User: The target is the gamma-butyrobetaine hydroxylase-like N-terminal domain-containing protein from Planctomycetia.

Target sequence: MDAPKSIEASRDDRELRITWNDGHQSAYGFKYLREQCQCAQCVDEITGELLLDPDSVPTDIQINDAKLVGNYALKIIWSNGHDTGLYTWIRLRELCHSSTGQQPPTGTDD

Starting minibinder: NNVERAEKRLEELFARLMEAKDIVRMIWASSGEVAERKLRELKRLLRDVKREYERNVRRYVSKKRRREFERQLSRLELAAEELEERIKAAQ

The two are predicted to dock like this:
Amino acid sequence: MDAPKSIEASRDDRELRITWNDGHQSAYGFKYLREQCQCAQCVDEITGELLLDPDSVPTDIQINDAKLVGNYALKIIWSNGHDTGLYTWIRLRELCHSSTGQQPPTGTDD
Amino acid sequence: NNVERAEKRLEELFARLMEAKDIVRMIWASSGEVAERKLRELKRLLRDVKREYERNVRRYVSKKRRREFERQLSRLELAAEELEERIKAAQ
């Protein structure tokens, strides 16, 4: 999976927005995105068990920093101090298809 | 310098381990020949990650970071072994 065309974060909307190379657009609420972290502190590598308590994630959580890690992933440093969150492009595209909410208003209807 | 390059490379290797976790999830959601192909991909990825780590990264990074990376790598290697046995048993 290739890196996307653009990545934008809105503090006011609490939303990460991605434009993919095929023109698809996706948006992820910050709280939701934090809840979906797959790092070793949040999800057991072997069993897939959720280790993160979703109720521990603040509703008003923000992204303090986001950086590309090679061509593989986006690293997110969260306002509550969680800094091991690596989101692969495959994972971010999966989250768009599973039920993270709807496509951005400017995306295709079909 | 060597330390800065190794730290940056280590972060990339952590991202490759996250790709391995993606493949593990995909194997759980698949069966037969698809699962077998993804398992081979997983094993190749882990082998390549391990080789790069040992050759270019391990000696330049902190003991704490070495332990965490090696822990995650070892657990994914165990997951791959478990998945292989499940696939063989389903034959």
């Amino acid at each position: 999976m290739d890196a996307p065309k653009s990545i934008e974060a809105s503090r006011d909307d609490r939303e990460l927005r991605i434009t993919w190379n095929d023109g698809h657009q996706s948006a992820y609420g910050f709280k939701y995105l934090r809840e979906q972290c797959q790092c070793a502190q949040c999800v057991d590598e072997i069993t897939g068990e959720l280790l993160l308590d979703p109720d521990s994630v603040p509703t008003d959580i923000q992204i303090n920093d986001a950086k590309l890690v090679g061509n593989y992933a986006l690293k997110i440093i969260w306002s509550n101090g969680h800094d091991t969150g690596l989101y692969t492009w495959i994972r971010l595209r999966e989250l768009c298809h599973s039920s993270t909410g709807q496509q951005p208003p400017t995306g295709t209807d079909d | 310098n060597n330390v800065e390059r190794a730290e940056k490379r280590l972060e990339e290797l952590f991202a490759r381990l996250m790709e391995a976790k993606d493949i593990v999830r995909m194997i759980w959601a698949s069966s037969g020949e698809v699962a077998e192909r993804k398992l081979r991909e997983l094993k190749r990825l882990l082998r390549d990650v391990k080789r790069e780590y040992e050759r270019n990264v391990r000696r330049y990074v902190s003991k704490k970071r070495r332990r965490e990376f090696e822990r995650q790598l070892s657990r994914l290697e165990l997951a791959a072994e478990e998945l292989e046995e499940r696939i063989k048993a389903a034959q």

All structures and binding effects here are computed rather than measured, so they may be mistaken. What do the binder mutations M26F and Q72R do?

Advisor: Binder M26, in helix 1, rests on target I90, and Q72, in helix 3, on target A40. The pair is predicted to be severely damaging. No reliable pose emerges, so contacts cannot say which is responsible. The starting design stays.

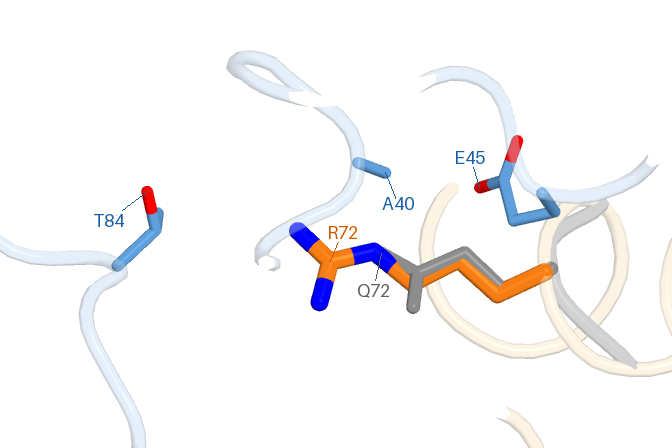
Binder Q72R is laid onto the earlier pose, with the old side chain gray, the new one orange, and target A40, E45 and T84 blue. Each close-up shows one of several predicted models, with close polar atoms joined by dashes; a bond that most other predictions lack is treated as absent in the text.

User: What about M18E with W28R?

Advisor: In helix 1, M18 lies against target Q38, C39 and L86, while W28 has no stable partner. These mutations are predicted to be tolerated, with essentially no change. E18 keeps only target L86, but R28 hydrogen-bonds to the target I46 backbone and binder R25 to target Q38, perhaps offsetting the lost packing. Neither mutation is kept.

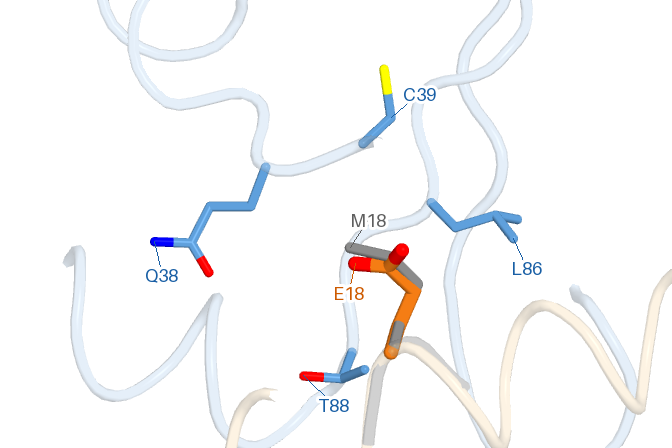
Binder M18E is shown with target Q38, C39, L86 and T88.

User: And W28R, E41R and Q72R?

Advisor: Of these, only Q72 has a steady contact, with target A40. The prediction is that this candidate is damaging. R72 forms a salt bridge with target E45, R28 finds no partner, and R41, in helix 2, grazes target M1 and I90. Binder E11 and D22 lose packing on target K75 and T88, which may outweigh the bridge.

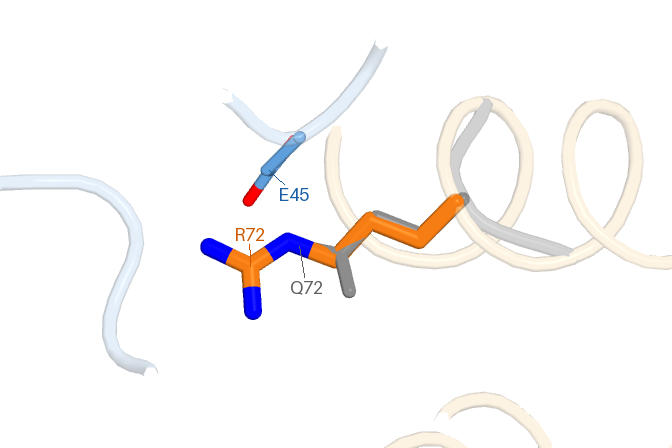
Binder Q72R appears beside target E45, with the old binder laid onto the new pose.

User: How does M18E fare with M26F?

Advisor: M18 touches target Q38, C39 and L86, and M26 touches target I90. Changing both is predicted to be highly damaging, leaving no dependable pose. Since M18E is tolerated alongside W28R, suspicion falls on M26F.

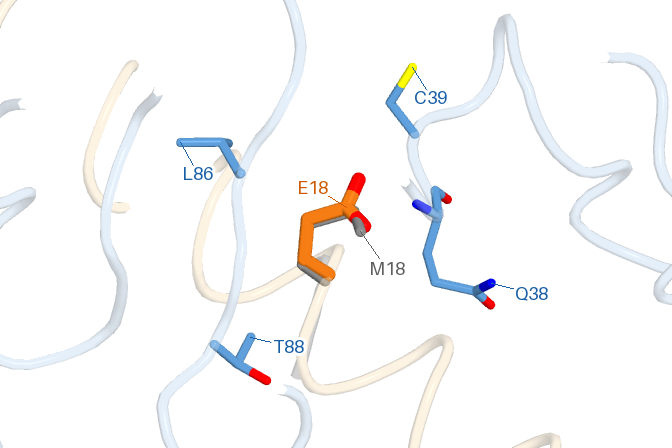
Binder M18E is laid onto the earlier pose near target Q38, C39, L86 and T88.

User: What happens with K21M and E41R?

Advisor: K21, in helix 1, hydrogen-bonds to the target Q38 backbone and leans on target E45, while E41 has no steady contact. This pair is predicted to be very damaging, and the binder cannot be placed confidently. Methionine cannot make lysine's hydrogen bond, but the cause remains uncertain.

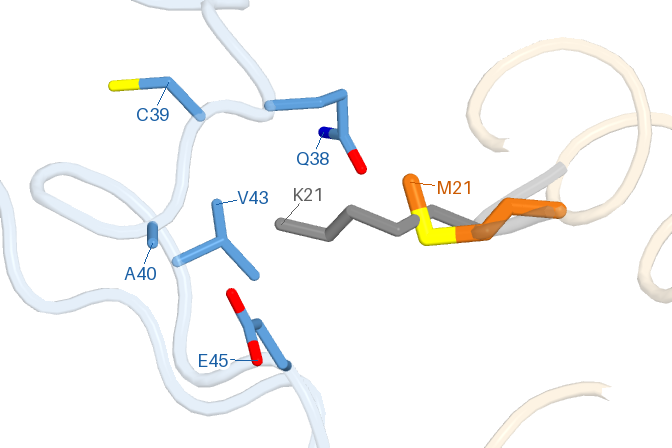
Binder K21M is shown among target Q38, C39, A40, V43 and E45.

User: What of M26F, W28R and E54Y?

Advisor: M26 meets target I90, whereas W28 and helix 2's E54 have no lasting contacts. A severely damaging effect is predicted, again without a trustworthy pose. Every candidate with M26F shares this fate, suggesting that a rigid ring fits poorly where flexible methionine sits, though it is never tested alone.

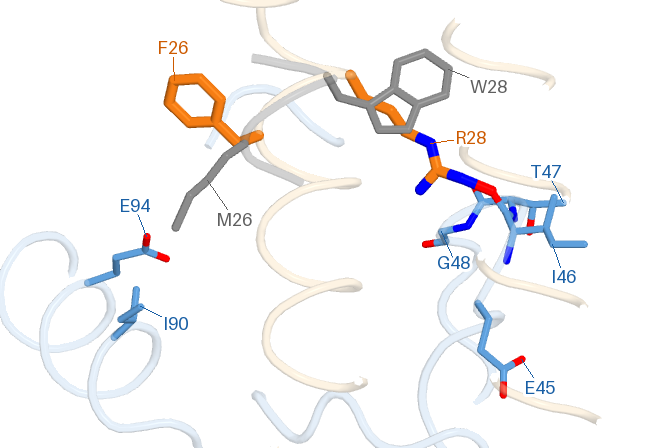
Binder W28R and M26F are shown with target E45 to G48, I90 and E94.

User: And M18E, K21M and Q72R?

Advisor: M18 contacts target Q38, C39 and L86, K21 contacts target Q38 and E45, and Q72 contacts target A40. Together the mutations are predicted to be advantageous, making this the best design so far.

E18 hydrogen-bonds to target Q38 and lies against target L86 and T88. M21 covers target Q38, V43 and E45. R72 bonds to the target Q38 backbone, touches target C39 and forms a salt bridge with target E45. Binder D22 and R25 also gain hydrogen bonds to target Q38, though some packing elsewhere is lost.

Plausibly R72 takes over K21's backbone bond and positive charge, freeing position 21 for nonpolar packing. That would explain why mutations found in damaging candidates can work together.

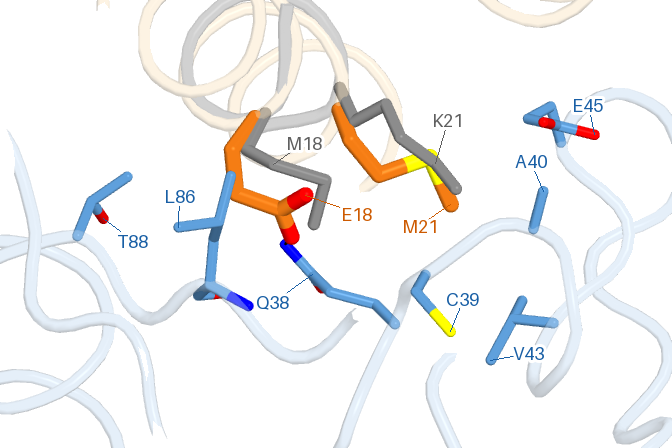
Binder M18E and K21M are shown with target Q38, V43, E45, L86 and T88.

User: On that design, what do E12I and E18F do?

Advisor: In helix 1, E12 touches target G70 and Y72, and E18 contacts target Q38, L86 and T88. The result is predicted to be strongly damaging. I12 keeps the same partners. F18 rests on target Q38 and L86 without a hydrogen bond, and binder M21 loses target Q38 and V43, so the ring may disturb neighboring packing.

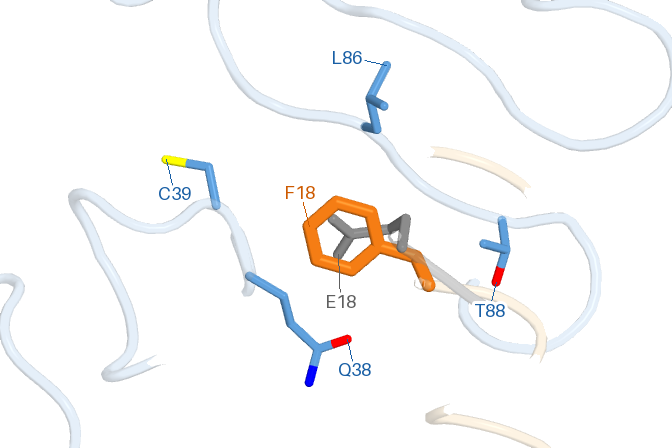
Binder E18F is shown with target Q38, C39, L86 and T88.

User: What about E18M and K38L?

Advisor: E18 bonds to target Q38, while binder K38, in helix 2, has no steady contact. These are predicted to be very damaging. M18 touches only target L86, binder M21 loses target V43, and binder D22 and R25 lose their bonds to target Q38. Glutamate may help organize this polar cluster.

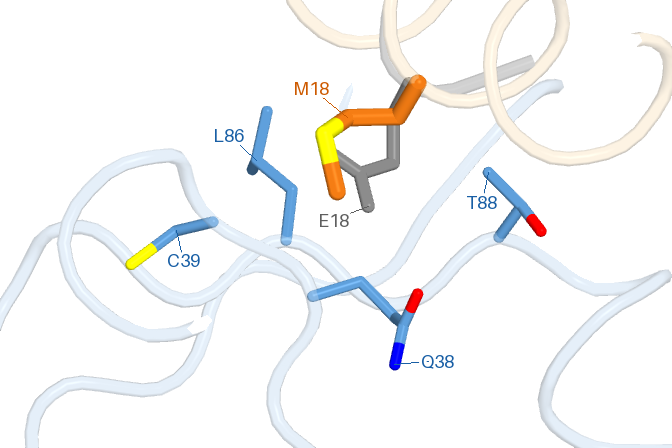
Binder E18M appears with target Q38, C39, L86 and T88.

User: And E18T with L76E?

Advisor: E18 contacts target Q38, L86 and T88, and L76, in helix 3, lies against target E45. The combination is predicted to be severely damaging and yields no reliable pose. Threonine may be too short, and E76 may repel target E45.

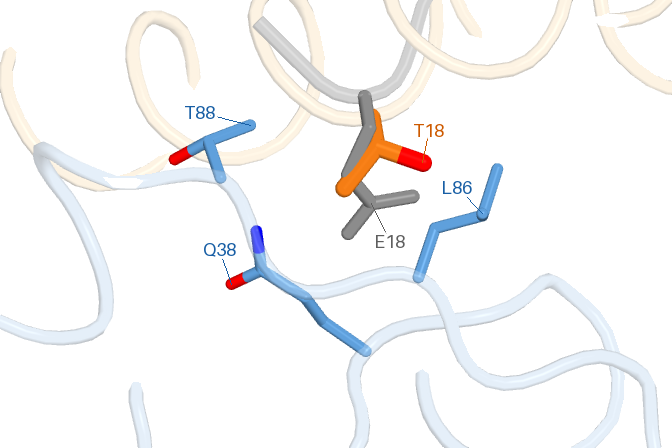
Binder E18T is laid onto the earlier pose beside target Q38, L86 and T88.

User: How do R16F, L78W and A79Q fare?

Advisor: R16, in helix 1, rests on target Y72, while L78 and A79, in helix 3, meet target I46. Predictions mark this candidate as highly damaging. The binder sits differently, with F16 against target M1, Y72 and I90, and neither W78 nor Q79 in steady contact. The larger side chains may not fit around target I46.

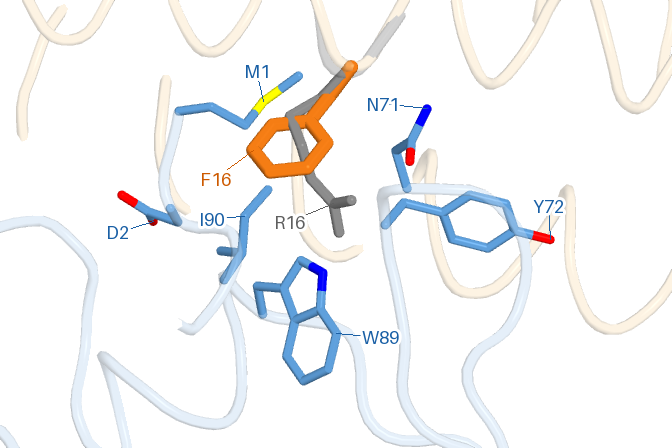
Binder R16F is shown near target M1, Y72 and I90, with the old binder laid onto the new pose.

User: What about F14L, R72L and E82V?

Advisor: F14, in helix 1, grazes target L86, R72 engages target Q38, C39 and E45, and E82, in helix 3, touches target I46. This set is predicted to be very damaging, with no credible pose. Leucine cannot make R72's polar contacts, which is one possible cause.

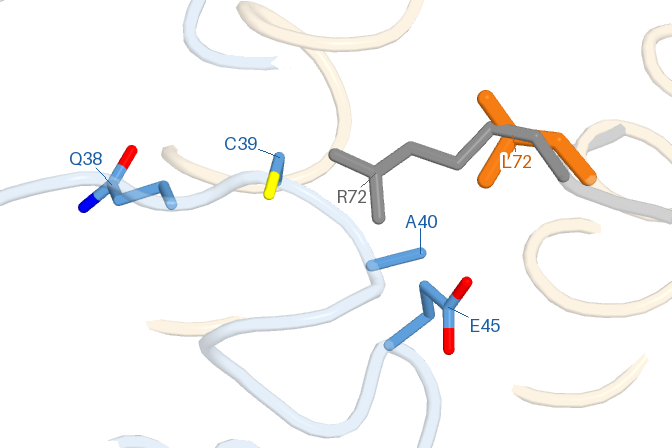
Binder R72L is shown with target Q38, C39, A40 and E45.

User: And E18S with L78S?

Advisor: E18 contacts target Q38, L86 and T88, and L78 contacts target I46. The serines are predicted to be strongly damaging. S78 still meets target I46, but S18 hardly reaches target L86 and T88, and binder D22 loses its bond to target Q38. Polarity without length seems insufficient at position 18.

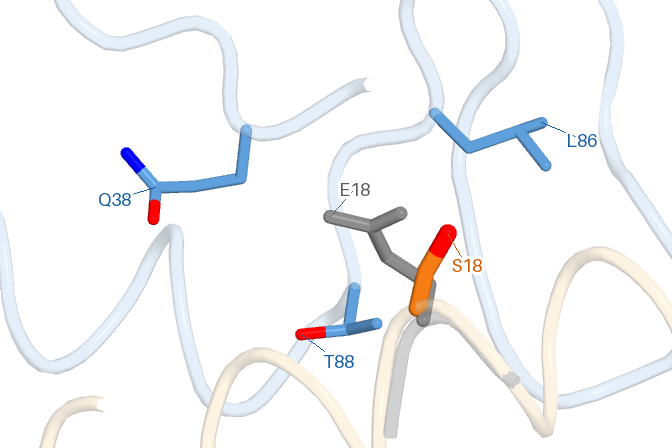
Binder E18S appears beside target Q38, L86 and T88.

User: What does E18M do with W28R?

Advisor: E18 bonds to target Q38, and W28 now rests on target G48. A severely damaging outcome is predicted. M18 lies against target Q38 and L86, and R28 bonds to the target I46 backbone. Binder D22 and R25 again lose their bonds to target Q38, pointing to E18M as the likely cause.

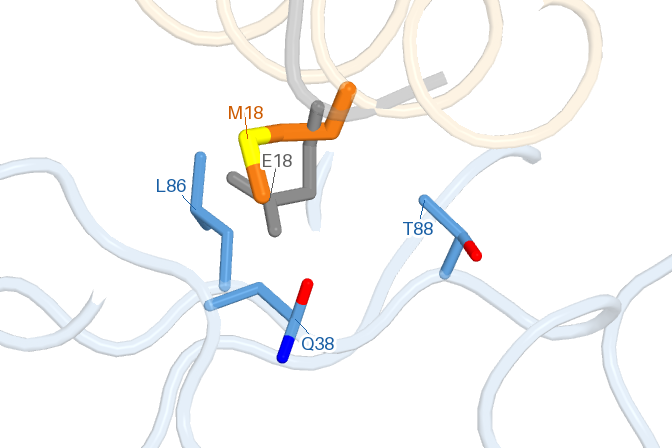
Binder E18M is shown with target Q38, L86 and T88.

User: And W28R with E41R?

Advisor: W28 touches target G48, and E41 has no stable partner. This pair is predicted to be advantageous, and both join the best design so far. R28 hydrogen-bonds to the backbone of target E45 and I46, while R41 only brushes target I90. Binder R25 gains packing on target R91 and a salt bridge with target E94. Arginine's long reach and hydrogen-bond donors probably suit the loop's carbonyls. Context matters, since this pair with Q72R is damaging on the starting design.

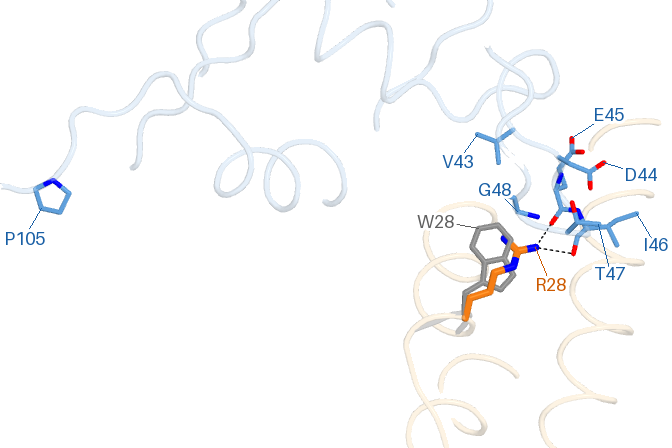
Binder W28R is shown beside target V43 to G48.

User: From there, what about E19V and R71L?

Advisor: E19, in helix 1, only skims target T88, and R71, in helix 3, skims target A40. Replacing them is predicted to be highly damaging. V19 meets target Y72, L71 has no steady partner, and binder E12 gains target G70. These contacts do not explain the decline.

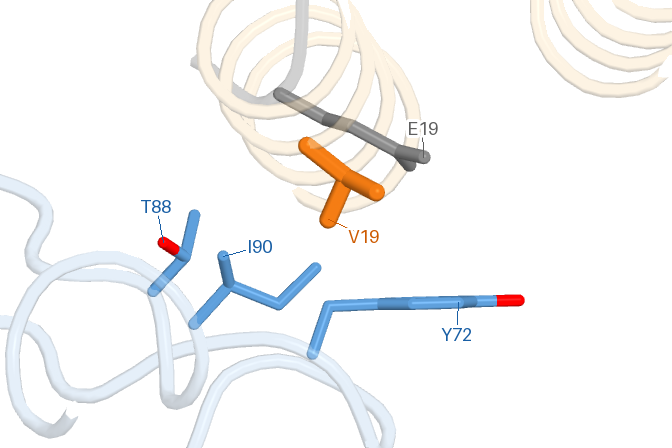
Binder E19V appears with target Y72, T88 and I90.

User: How about E11S, A15V and R25L?

Advisor: In helix 1, E11 touches target V69 and pairs with target K75, and A15 meets target V69 and Y72. R25 engages target Q38, R91 and E94. The candidate is predicted to be damaging. S11 barely reaches target V69, V15 adds target A73, and L25 merely rests on target Q38. The added packing probably cannot repay the lost salt bridges and hydrogen bonding.

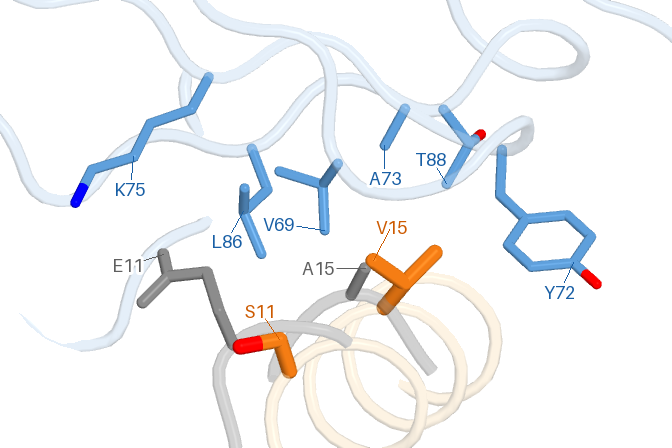
Binder A15V and E11S are shown with target V69, Y72, A73 and K75.

User: What do E19M, R72H and E82V do?

Advisor: E19 grazes target T88, E82 grazes target I46, and R72 engages target Q38, C39 and E45. These mutations are predicted to be advantageous and are carried forward. M19 lies against target Y72, H72 touches target A40 and hydrogen-bonds to target E45, and V82 remains marginal. Binder D22 gains packing on target T88, although binder E18 and D22 lose their bonds to target Q38. Methionine may suit the aromatic ring while histidine preserves a polar link, but no mutation can be credited alone.

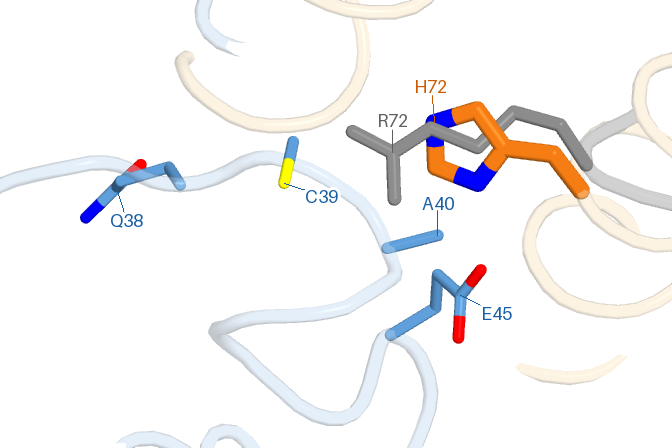
Binder R72H is shown with target Q38, C39, A40 and E45.

User: Which design is best overall, and what does this target want?

Advisor: The best carries M18E, E19M, K21M, W28R, E41R, Q72H and E82V. Together they are predicted to be strongly advantageous over the start, with a confidently modelled interface.

Final sequence: NNVERAEKRLEELFARLEMAMDIVRMIRASSGEVAERKLRRLKRLLRDVKREYERNVRRYVSKKRRREFERHLSRLELAAEVLEERIKAAQ

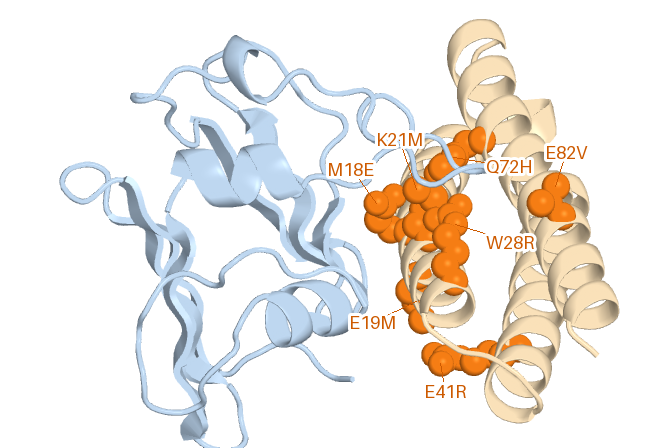
The whole final complex shows the target in pale blue, the binder in pale orange and the side chains changed from the start as orange spheres.

The predictions favor an interface carried by binder helices 1 and 3, though every preference is inferred from combined mutations. On helix 1, they favor acidic E11 by target K67 and K75, small A15 against target V69 and Y72, and flexible methionines at 19 and 21, against target Y72 and V43 respectively. Glutamate suits position 18, against target Q38, L86 and T88, even without its hydrogen bond. Polar links come from D22 to target T88, R25 to target Q38 and E94, and R28 to the backbone of target E45 and I46.

On helix 3, they favor a hydrogen-bond donor at 72 facing target E45, a positive charge at 75 for target D44 and E45, and nonpolar L76, L78 and A79 along target E45 and I46.

They disfavor candidates with phenylalanine at 26, added bulk at 78 and 79, an acid at 76, or leucine replacing arginine at 25, 71 or 72. Once binder M21 and R72 are present, they also disfavor short or nonpolar replacements for E18.